# Designing a nanobody for ribosomal protein eL33

The target is large ribosomal subunit protein eL33, or a domain of it: MKGKILSYRRGRRKQNVNQMLIEVENVTSKEDAEKLVGKKLVWETPGGREIKGELIAVHGGKGVLRAKFERNLPGQSITTFVEIEG

The starting nanobody, numbered sequentially along its chain: QVQLVESGGGLVQAGGSLRLSCAASGITFDISVMAWYRQDPGKQRALVARISIAGYLRYDDSVKGRFTISRDNAKNTVHLQMNSLKPEDTAVYYCNAYDYDDDRDYWGQGTQVTVSS

In silico complex, binder last:
């Protein structure tokens, strides 16, 4: 399934730019989002390489998730899709 | 202070159309999920249409093909185009926003839609 990268997670003290907010179609509640926590995801760079990550937590009450990647995603990843496996 | 101001309600004959508008202020609109709900007397508010931050749409089955939700992030507005109206669409319609910066739902005061046969 696919998710859309909305933004970096906004931190107050810590700028953790490898955490991203992800929205998934038809995932609109905290309960449904919780079922996706732990799933692996992949972002493909423009050059065709993969950066792997994981959905680590629910964000807020309407189905948005936080993802952590093995390295920082560039700003151009925002508004693009990730592939969610599992 | 958060304000959601609905407009565009009123009386219309069956088969007609209305366009509801909601102007939002005091929220972070581009990180908000926007929706329209309806309330019938004695009942809980029910989702009519929802548009996510990414633009994913959800409609109640009873309005699919007749109603269209849209948002304009530049103007901080959300709209509900209501076509082929039926008497059973009669209700108070509420604009709803879930602002992820606040983790709160906000509600407008509602606008009456009345569809006569």
């Amino acid at each position: 399934m696919k998710g859309k990268i909305l933004s970096y997670r906004r931190g107050r003290r810590k700028q953790n730019v490898n955490q991203m907010l992800i929205e998934v179609e038809n995932v609109t509640s905290k309960e449904d989002a919780e079922k996706l926590v732990g799933k692996k995801l992949v972002w493909e760079t423009p050059g065709g390489r993969e950066i792997k990550g994981e959905l680590i937590a629910v964000h807020g009450g309407k189905g948005v998730l936080r993802a952590k990647f093995e390295r920082n995603l560039p700003g151009q990843s925002i508004t693009t899709f990730v592939e969610i496996e599992g | 202070q958060v304000q959601l101001v609905e407009s565009g309600g009123g009386l219309v004959q069956a088969g007609g159309s209305l366009r509801l508008s909601c102007a939002a202020s005091g929220i972070t609109f581009d990180i908000s999920v926007m929706a329209w709900y309806r309330q019938d007397p004695g009942k809980q508010r029910a989702l009519v249409a929802r548009i996510s931050i990414a633009g994913y749409l959800r409609y109640d089955d009873s309005v699919k093909g007749r109603f269209t939700i849209s948002r304009d992030n530049a103007k901080n507005t959300v709209h509900l185009q209501m076509n082929s109206l039926k008497p059973e669409d009669t209700a108070v319609y509420y604009c709803n926003a879930y602002d992820y910066d606040d983790d709160r739902d906000y509600w407008g005061q509602g606008t009456q839609v009345t569809v006569s046969s």

All structures and binding effects described here are computed predictions, not measurements.

## 1. Positions 53 and 56

The starting nanobody is our first reference, the best design so far. In its CDR2, I53 rests against target L6, and Y56 lies across target E23, V24 and E25. Does changing I to V at position 53 and Y to S at position 56 reduce affinity?

Result: Yes, predicted affinity drops sharply, and no reliable binding arrangement emerges. Both side chains shrink, so lost packing is a plausible cause.

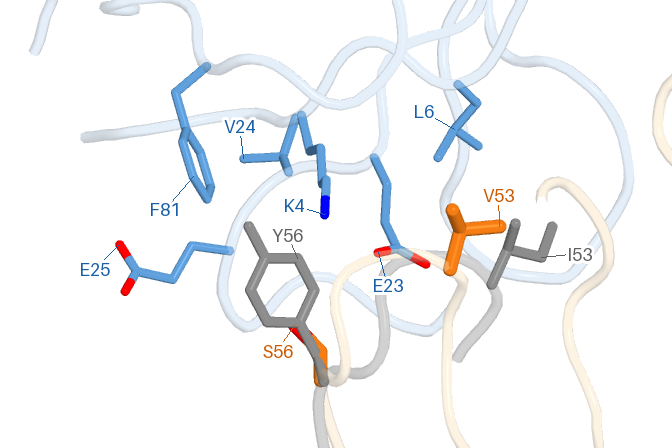
Positions 53 (I to V) and 56 (Y to S) near target L6, E23, V24 and E25, with old side chains gray, new ones orange and target residues blue. Dashes in these pictures mark polar contacts in a single prediction; a bond that most other predictions lack is treated as absent in the text.

## 2. Positions 52 and 100

Binder S52 hydrogen bonds to target E23. Y100, in CDR3, covers target H59, G60, K62 and V64 and bonds to the K62 backbone. Does binding rise with S to H at position 52 and Y to T at position 100?

Result: No, predicted binding falls steeply, leaving the placement uncertain. Histidine may crowd E23, or threonine may cover too little.

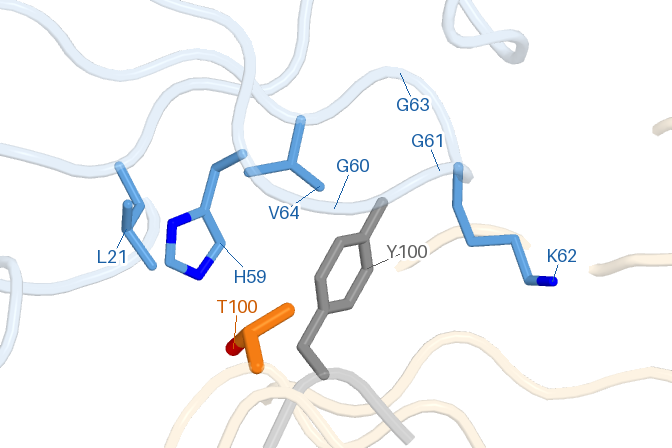
Y to T at position 100, near target H59, G60, K62 and V64.

## 3. Positions 53 and 100

Take I to W at position 53, beside target L6, with Y to F at position 100, beside target K62. If built, would this design beat the reference?

Result: Probably not; it is predicted to fall far short, with no dependable fit. One change adds bulk and the other removes a hydroxyl, and their effects cannot be separated.

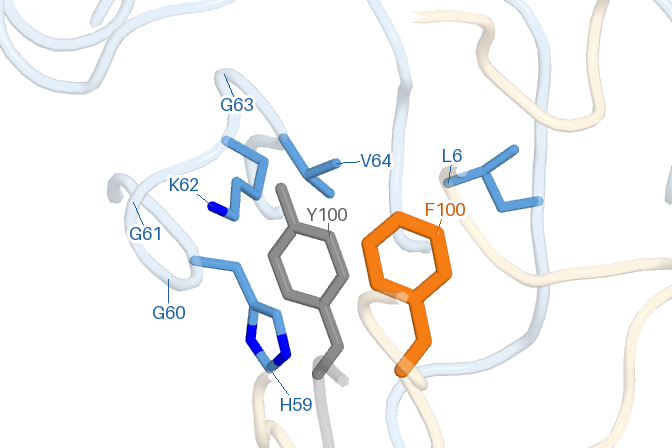
Y to F at position 100, near target H59, K62 and V64.

## 4. Position 53

Binder I53 makes a nonpolar contact with target L6. Does I to N at position 53 reduce affinity?

Result: Yes, computed affinity decreases greatly, and the binder finds no convincing position. A polar amide is probably a poor partner for leucine.

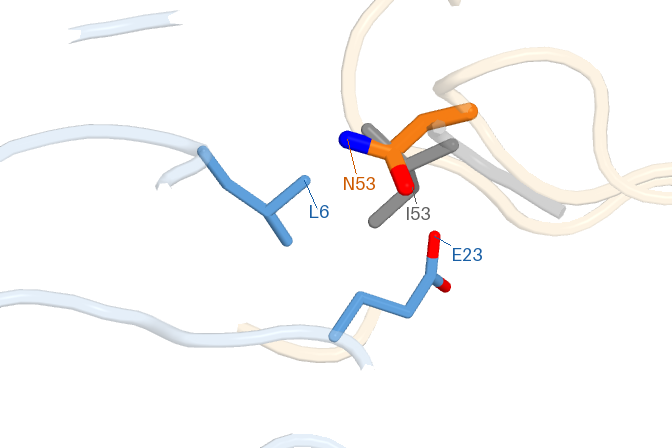
I to N at position 53, laid onto the earlier design's pose, near target L6 and E23.

## 5. Position 54

Binder A54, in CDR2, nestles against target K4 and E23, and its backbone hydrogen bonds to E23. Does binding rise with A to P at position 54?

Result: No, modelled binding falls heavily, and the complex becomes uncertain. Proline lacks a backbone NH and restricts the loop, which could break that bond.

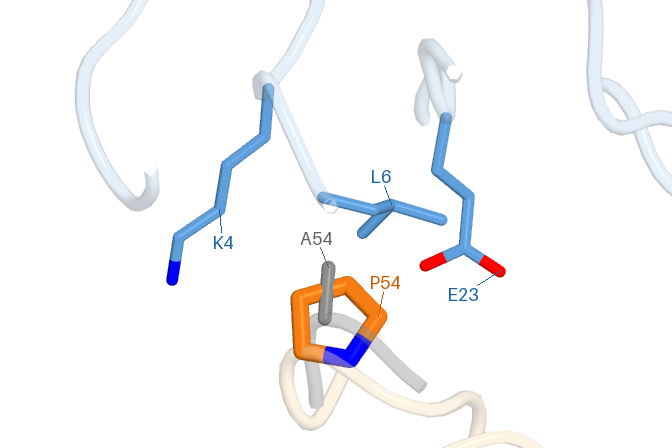
A to P at position 54, laid onto the earlier design's pose, near target K4, L6 and E23.

## 6. Position 31

Binder I31, in CDR1, only grazes target S7. Would a design with I to M at position 31 bind better than the reference?

Result: Most likely, yes; predicted binding improves, and this design becomes the reference. M31 brushes target S7, R10 and L21. Its flexible, unbranched chain may suit this edge, though such light contacts explain little.

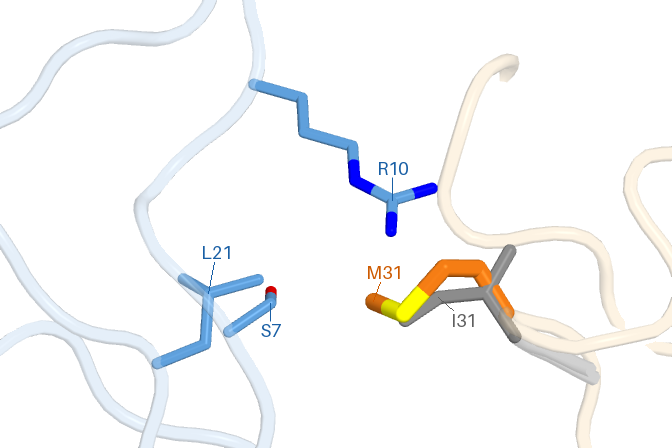
I to M at position 31, near target S7, R10 and L21.

## 7. Position 53

Binder I53 still sits against target L6. Does I to R at position 53 reduce affinity?

Result: Yes, predicted affinity plunges, with no trustworthy placement. Although acidic target E23 is nearby, a long, charged side chain seems unable to replace the nonpolar contact.

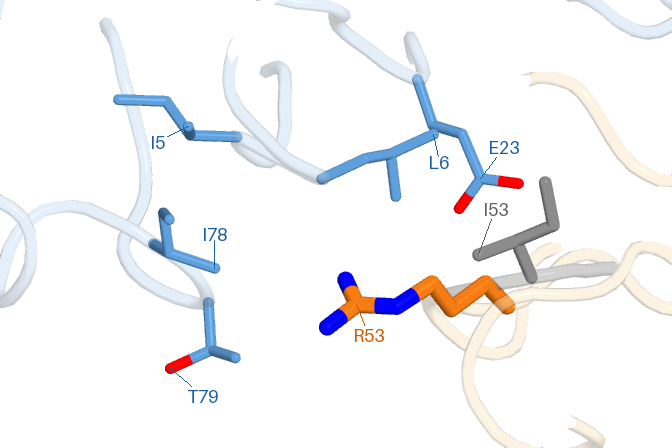
I to R at position 53, near target L6 and E23.

## 8. Positions 56 and 103

Binder Y56 covers target E23, V24 and E25, while D103, in CDR3, skims target G60. Does binding rise with Y to F at position 56 and D to L at position 103?

Result: Yes, predicted binding rises, and both changes join M31 in the reference. F56 keeps the same partners, L103 still only skims G60, and binder Y100 loses its packing against G60. These contacts do not explain the gain.

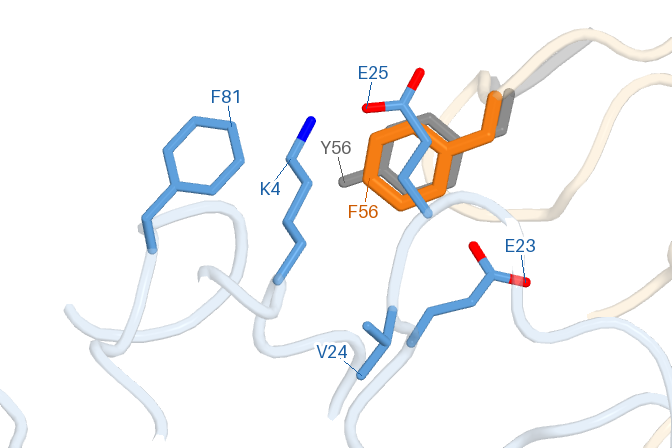
Y to F at position 56, near target E23, V24 and E25.

## 9. Position 98

Binder Y98, in CDR3, hydrogen bonds to the backbone of target G61 and leans on K62. Would Y to W at position 98 beat the reference?

Result: Probably not; it is expected to be far weaker, and its placement is unresolved. Tryptophan lacks the hydroxyl and may be too wide for this spot.

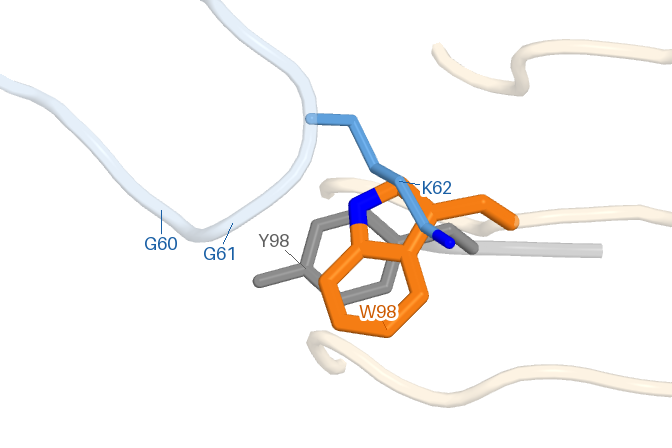
Y to W at position 98, near target G60, G61 and K62.

## 10. Positions 52 and 98

Binder S52 bonds to target E23, and Y98 meets target G61 and K62. Does S to K at position 52, with Y to D at position 98, reduce affinity?

Result: Yes, computed affinity drops drastically, and no clear complex forms. Both new charges look complementary to the target, but perhaps cannot make up for altered size and hydrogen-bond geometry.

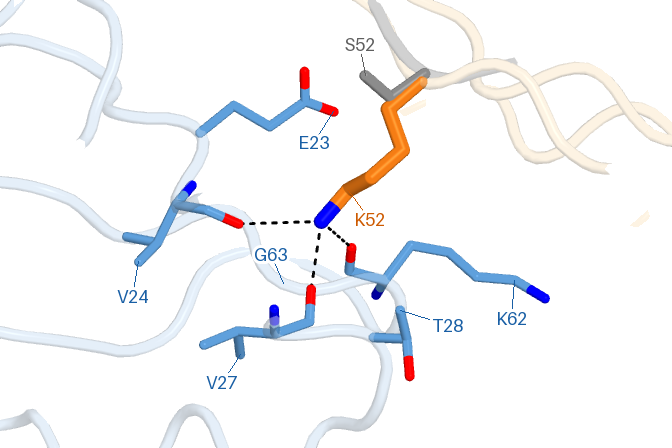
S to K at position 52, near target E23, T28 and K62.

## 11. Position 31

In the current reference, binder M31 lightly touches target S7 and L21. Does binding rise with M to L at position 31?

Result: No, predicted binding falls a long way. L31 grazes only S7, as isoleucine did. Methionine's reach may matter, but one faint lost contact hardly accounts for so large a drop.

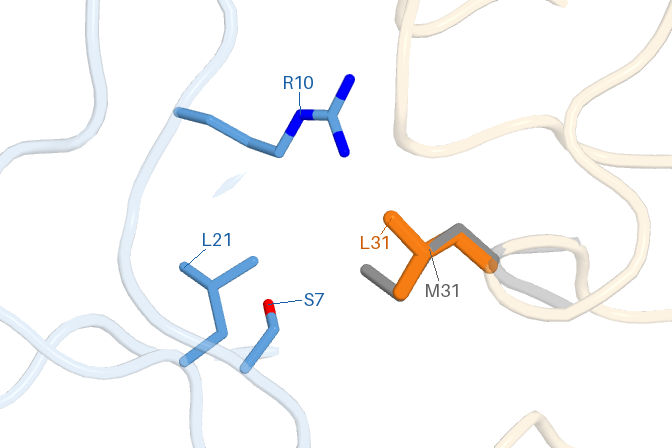
M to L at position 31, near target S7, R10 and L21.

## 12. Position 56

Binder F56 lies over target E23, V24 and E25. Would returning F to Y at position 56 beat the reference?

Result: Probably not; they are predicted to be about even, so F56 stays. Tyrosine covers the same residues, although binder A54 loses a backbone bond to target K4. Either ring seems to serve, which points to L103 as the likelier source of the gain in design 8.

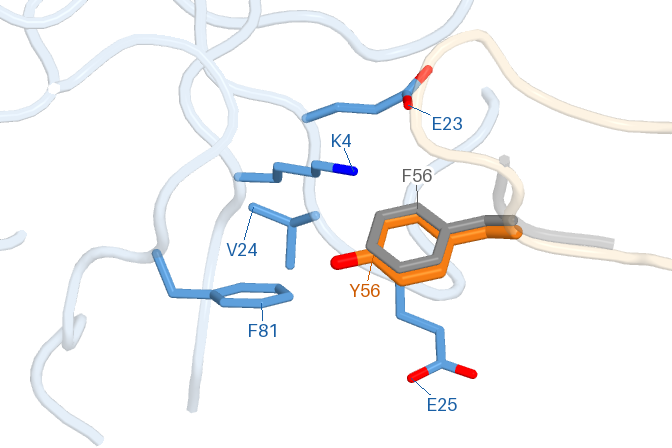
F to Y at position 56, near target E23, V24 and E25.

## 13. Positions 58 and 100

Binder R58, in CDR2, hydrogen bonds to target T28. Y100 now contacts target H59, K62 and V64, bonding to the backbone of the last two. Does R to W at position 58, with Y to F at position 100, reduce affinity?

Result: Yes, modelled affinity decreases sharply. W58 has no lasting contact, and F100 keeps the packing without the bonds, while binder L103 settles against target G60. Lost hydrogen bonds at either position could be responsible.

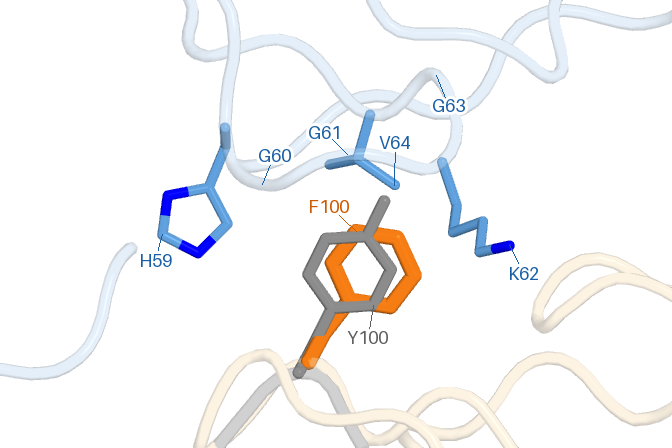
Y to F at position 100, near target H59, K62 and V64.

## 14. Positions 50 and 100

Binder R50, in CDR2, rests on target T28 and bonds to the K62 backbone, as Y100 also does. Does binding rise with R to N at position 50 and Y to M at position 100?

Result: No, predicted binding stays about level, and the reference stands. N50 loses contact, while M100 lies against target H59 and V64 and bonds to H59 through its own backbone. Binder M31 gains packing with target L6 and S7, and binder V33 with K62. Gains may be offsetting losses.

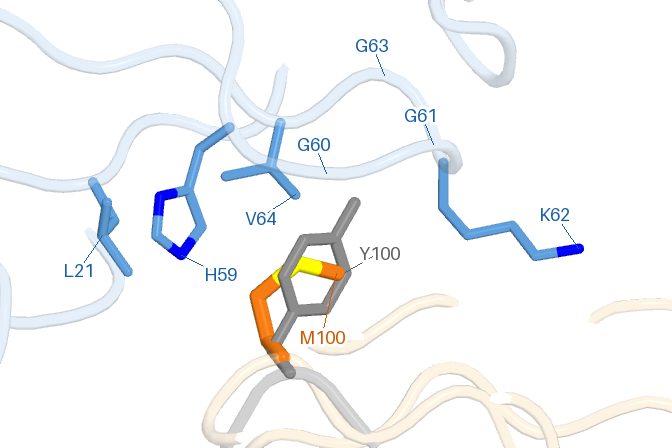
Y to M at position 100, near target H59, K62 and V64.

## 15. Positions 50 and 105

Binder R50 touches target T28 and K62, and D105, in CDR3, forms a salt bridge with K62. Would R to G at position 50, with D to S at position 105, beat the reference?

Result: Probably not; it is predicted to bind less well. Neither new residue holds a contact, though binder F56 picks up target F81. Removing two partners of K62 at once plausibly explains the decline.

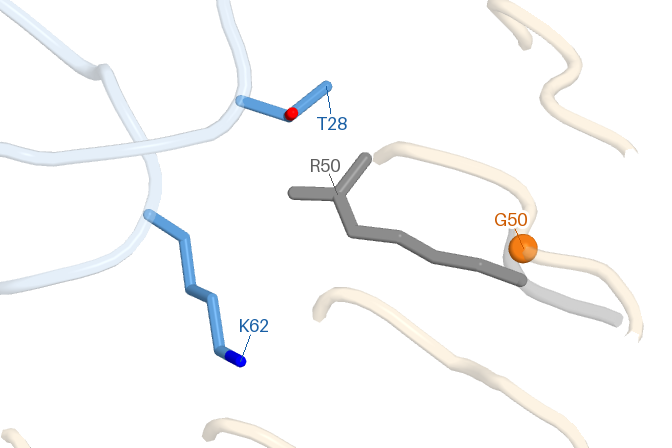
R to G at position 50, near target T28 and K62.

## 16. Position 54

Binder A54 now both contacts and makes backbone bonds to target K4 and E23. Does A to F at position 54 reduce affinity?

Result: Yes, predicted affinity falls greatly, with no credible docking. A bulky ring probably prevents the close approach those bonds need.

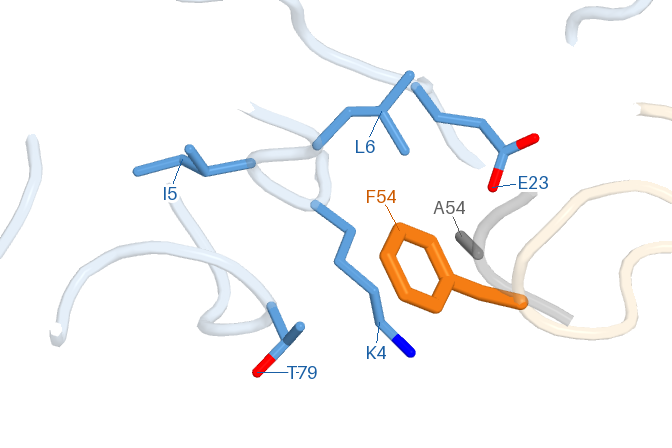
A to F at position 54, near target K4, L6 and E23.

## 17. Position 100

Binder Y100 spans target H59, K62 and V64, with bonds to the K62 and V64 backbone. Does binding rise with Y to I at position 100?

Result: Yes, computed binding rises, and I100 enters the reference. It sits against target V64 and bonds to H59 through its own backbone, while binder L103 now presses against target H59 and G60. A smaller nonpolar residue may let CDR3 settle closer, making tyrosine's bonds dispensable.

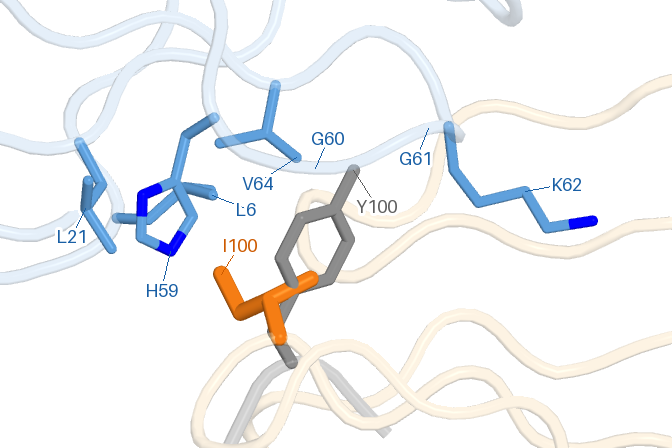
Y to I at position 100, near target H59, G60 and V64.

## 18. Positions 50 and 53

Binder R50 meets target T28 and K62. I53 contacts target L6 and now has a backbone bond to E23. Would R to H at position 50, with I to R at position 53, beat the reference?

Result: Probably not; predicted binding is far poorer, and the placement is unreliable. R53 alone did this in design 7, so we learn little about H50.

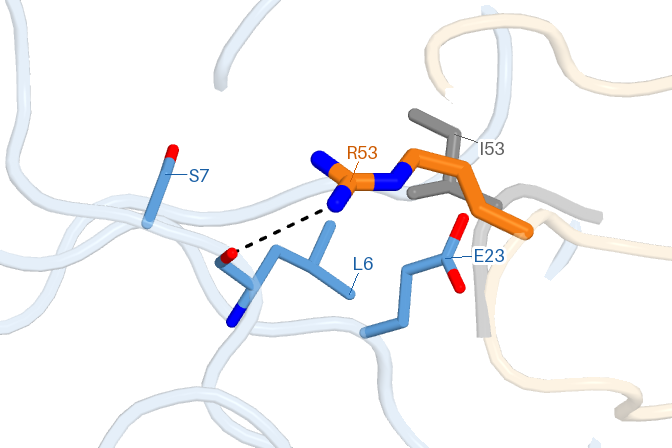
I to R at position 53, near target L6, S7 and E23.

## 19. Position 100

Binder I100 touches target V64 and bonds to H59. Does I to V at position 100 reduce affinity?

Result: No, predicted affinity seems steady, and I100 stays. Valine loses the V64 contact but keeps the backbone bond to H59, suggesting that this bond matters more.

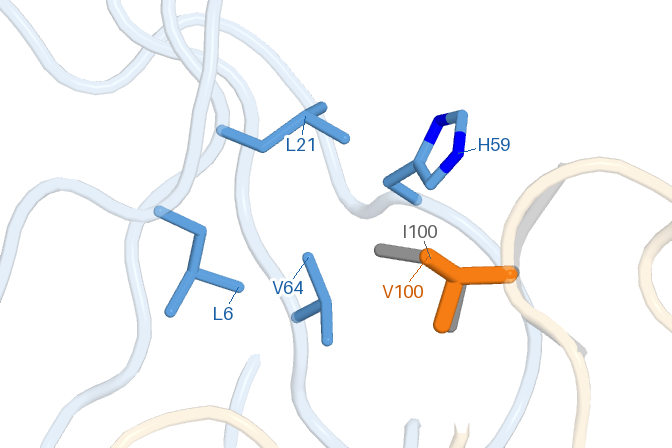
I to V at position 100, near target H59 and V64.

## What this target wants

The best design is number 17, predicted to bind far better than the start, with a confidently modelled interface. It carries I to M at position 31, Y to F at position 56, D to L at position 103 and Y to I at position 100.

Its sequence: QVQLVESGGGLVQAGGSLRLSCAASGITFDMSVMAWYRQDPGKQRALVARISIAGFLRYDDSVKGRFTISRDNAKNTVHLQMNSLKPEDTAVYYCNAYDIDDLRDYWGQGTQVTVSS

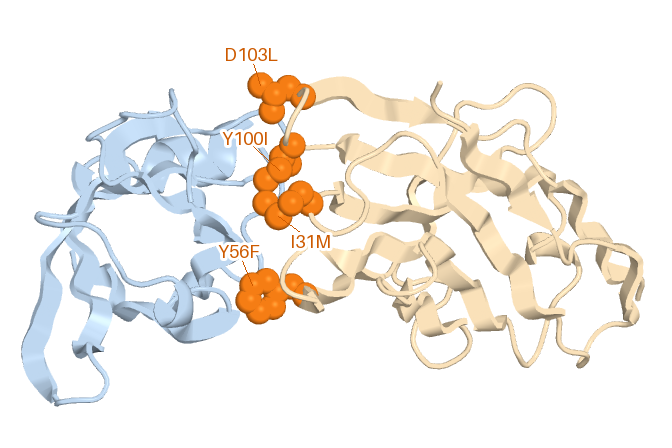
The final complex, with the target pale blue, the binder pale orange and the changed side chains as orange spheres.

The predictions favor a CDR2 fitted closely to target K4, L6 and E23 through E25: nonpolar isoleucine at binder position 53, small alanine with a free backbone NH at 54, and phenylalanine or tyrosine at 56. S52 and R58 supply hydrogen bonds to target E23 and T28, though neither was changed alone.

Against the target loop from H59 to V64, they favor tyrosine at binder position 98, isoleucine or valine at 100, and probably leucine at 103. Binder R50 and D105 both engage target K62 and are best not removed together. At the edge, position 31 prefers methionine to isoleucine or leucine.

The predictions argue against polar or charged residues at 53, proline or bulk at 54, and tryptophan at 98. Keeping those positions intact while adjusting CDR1 and the rest of CDR3 gives the best expected binding.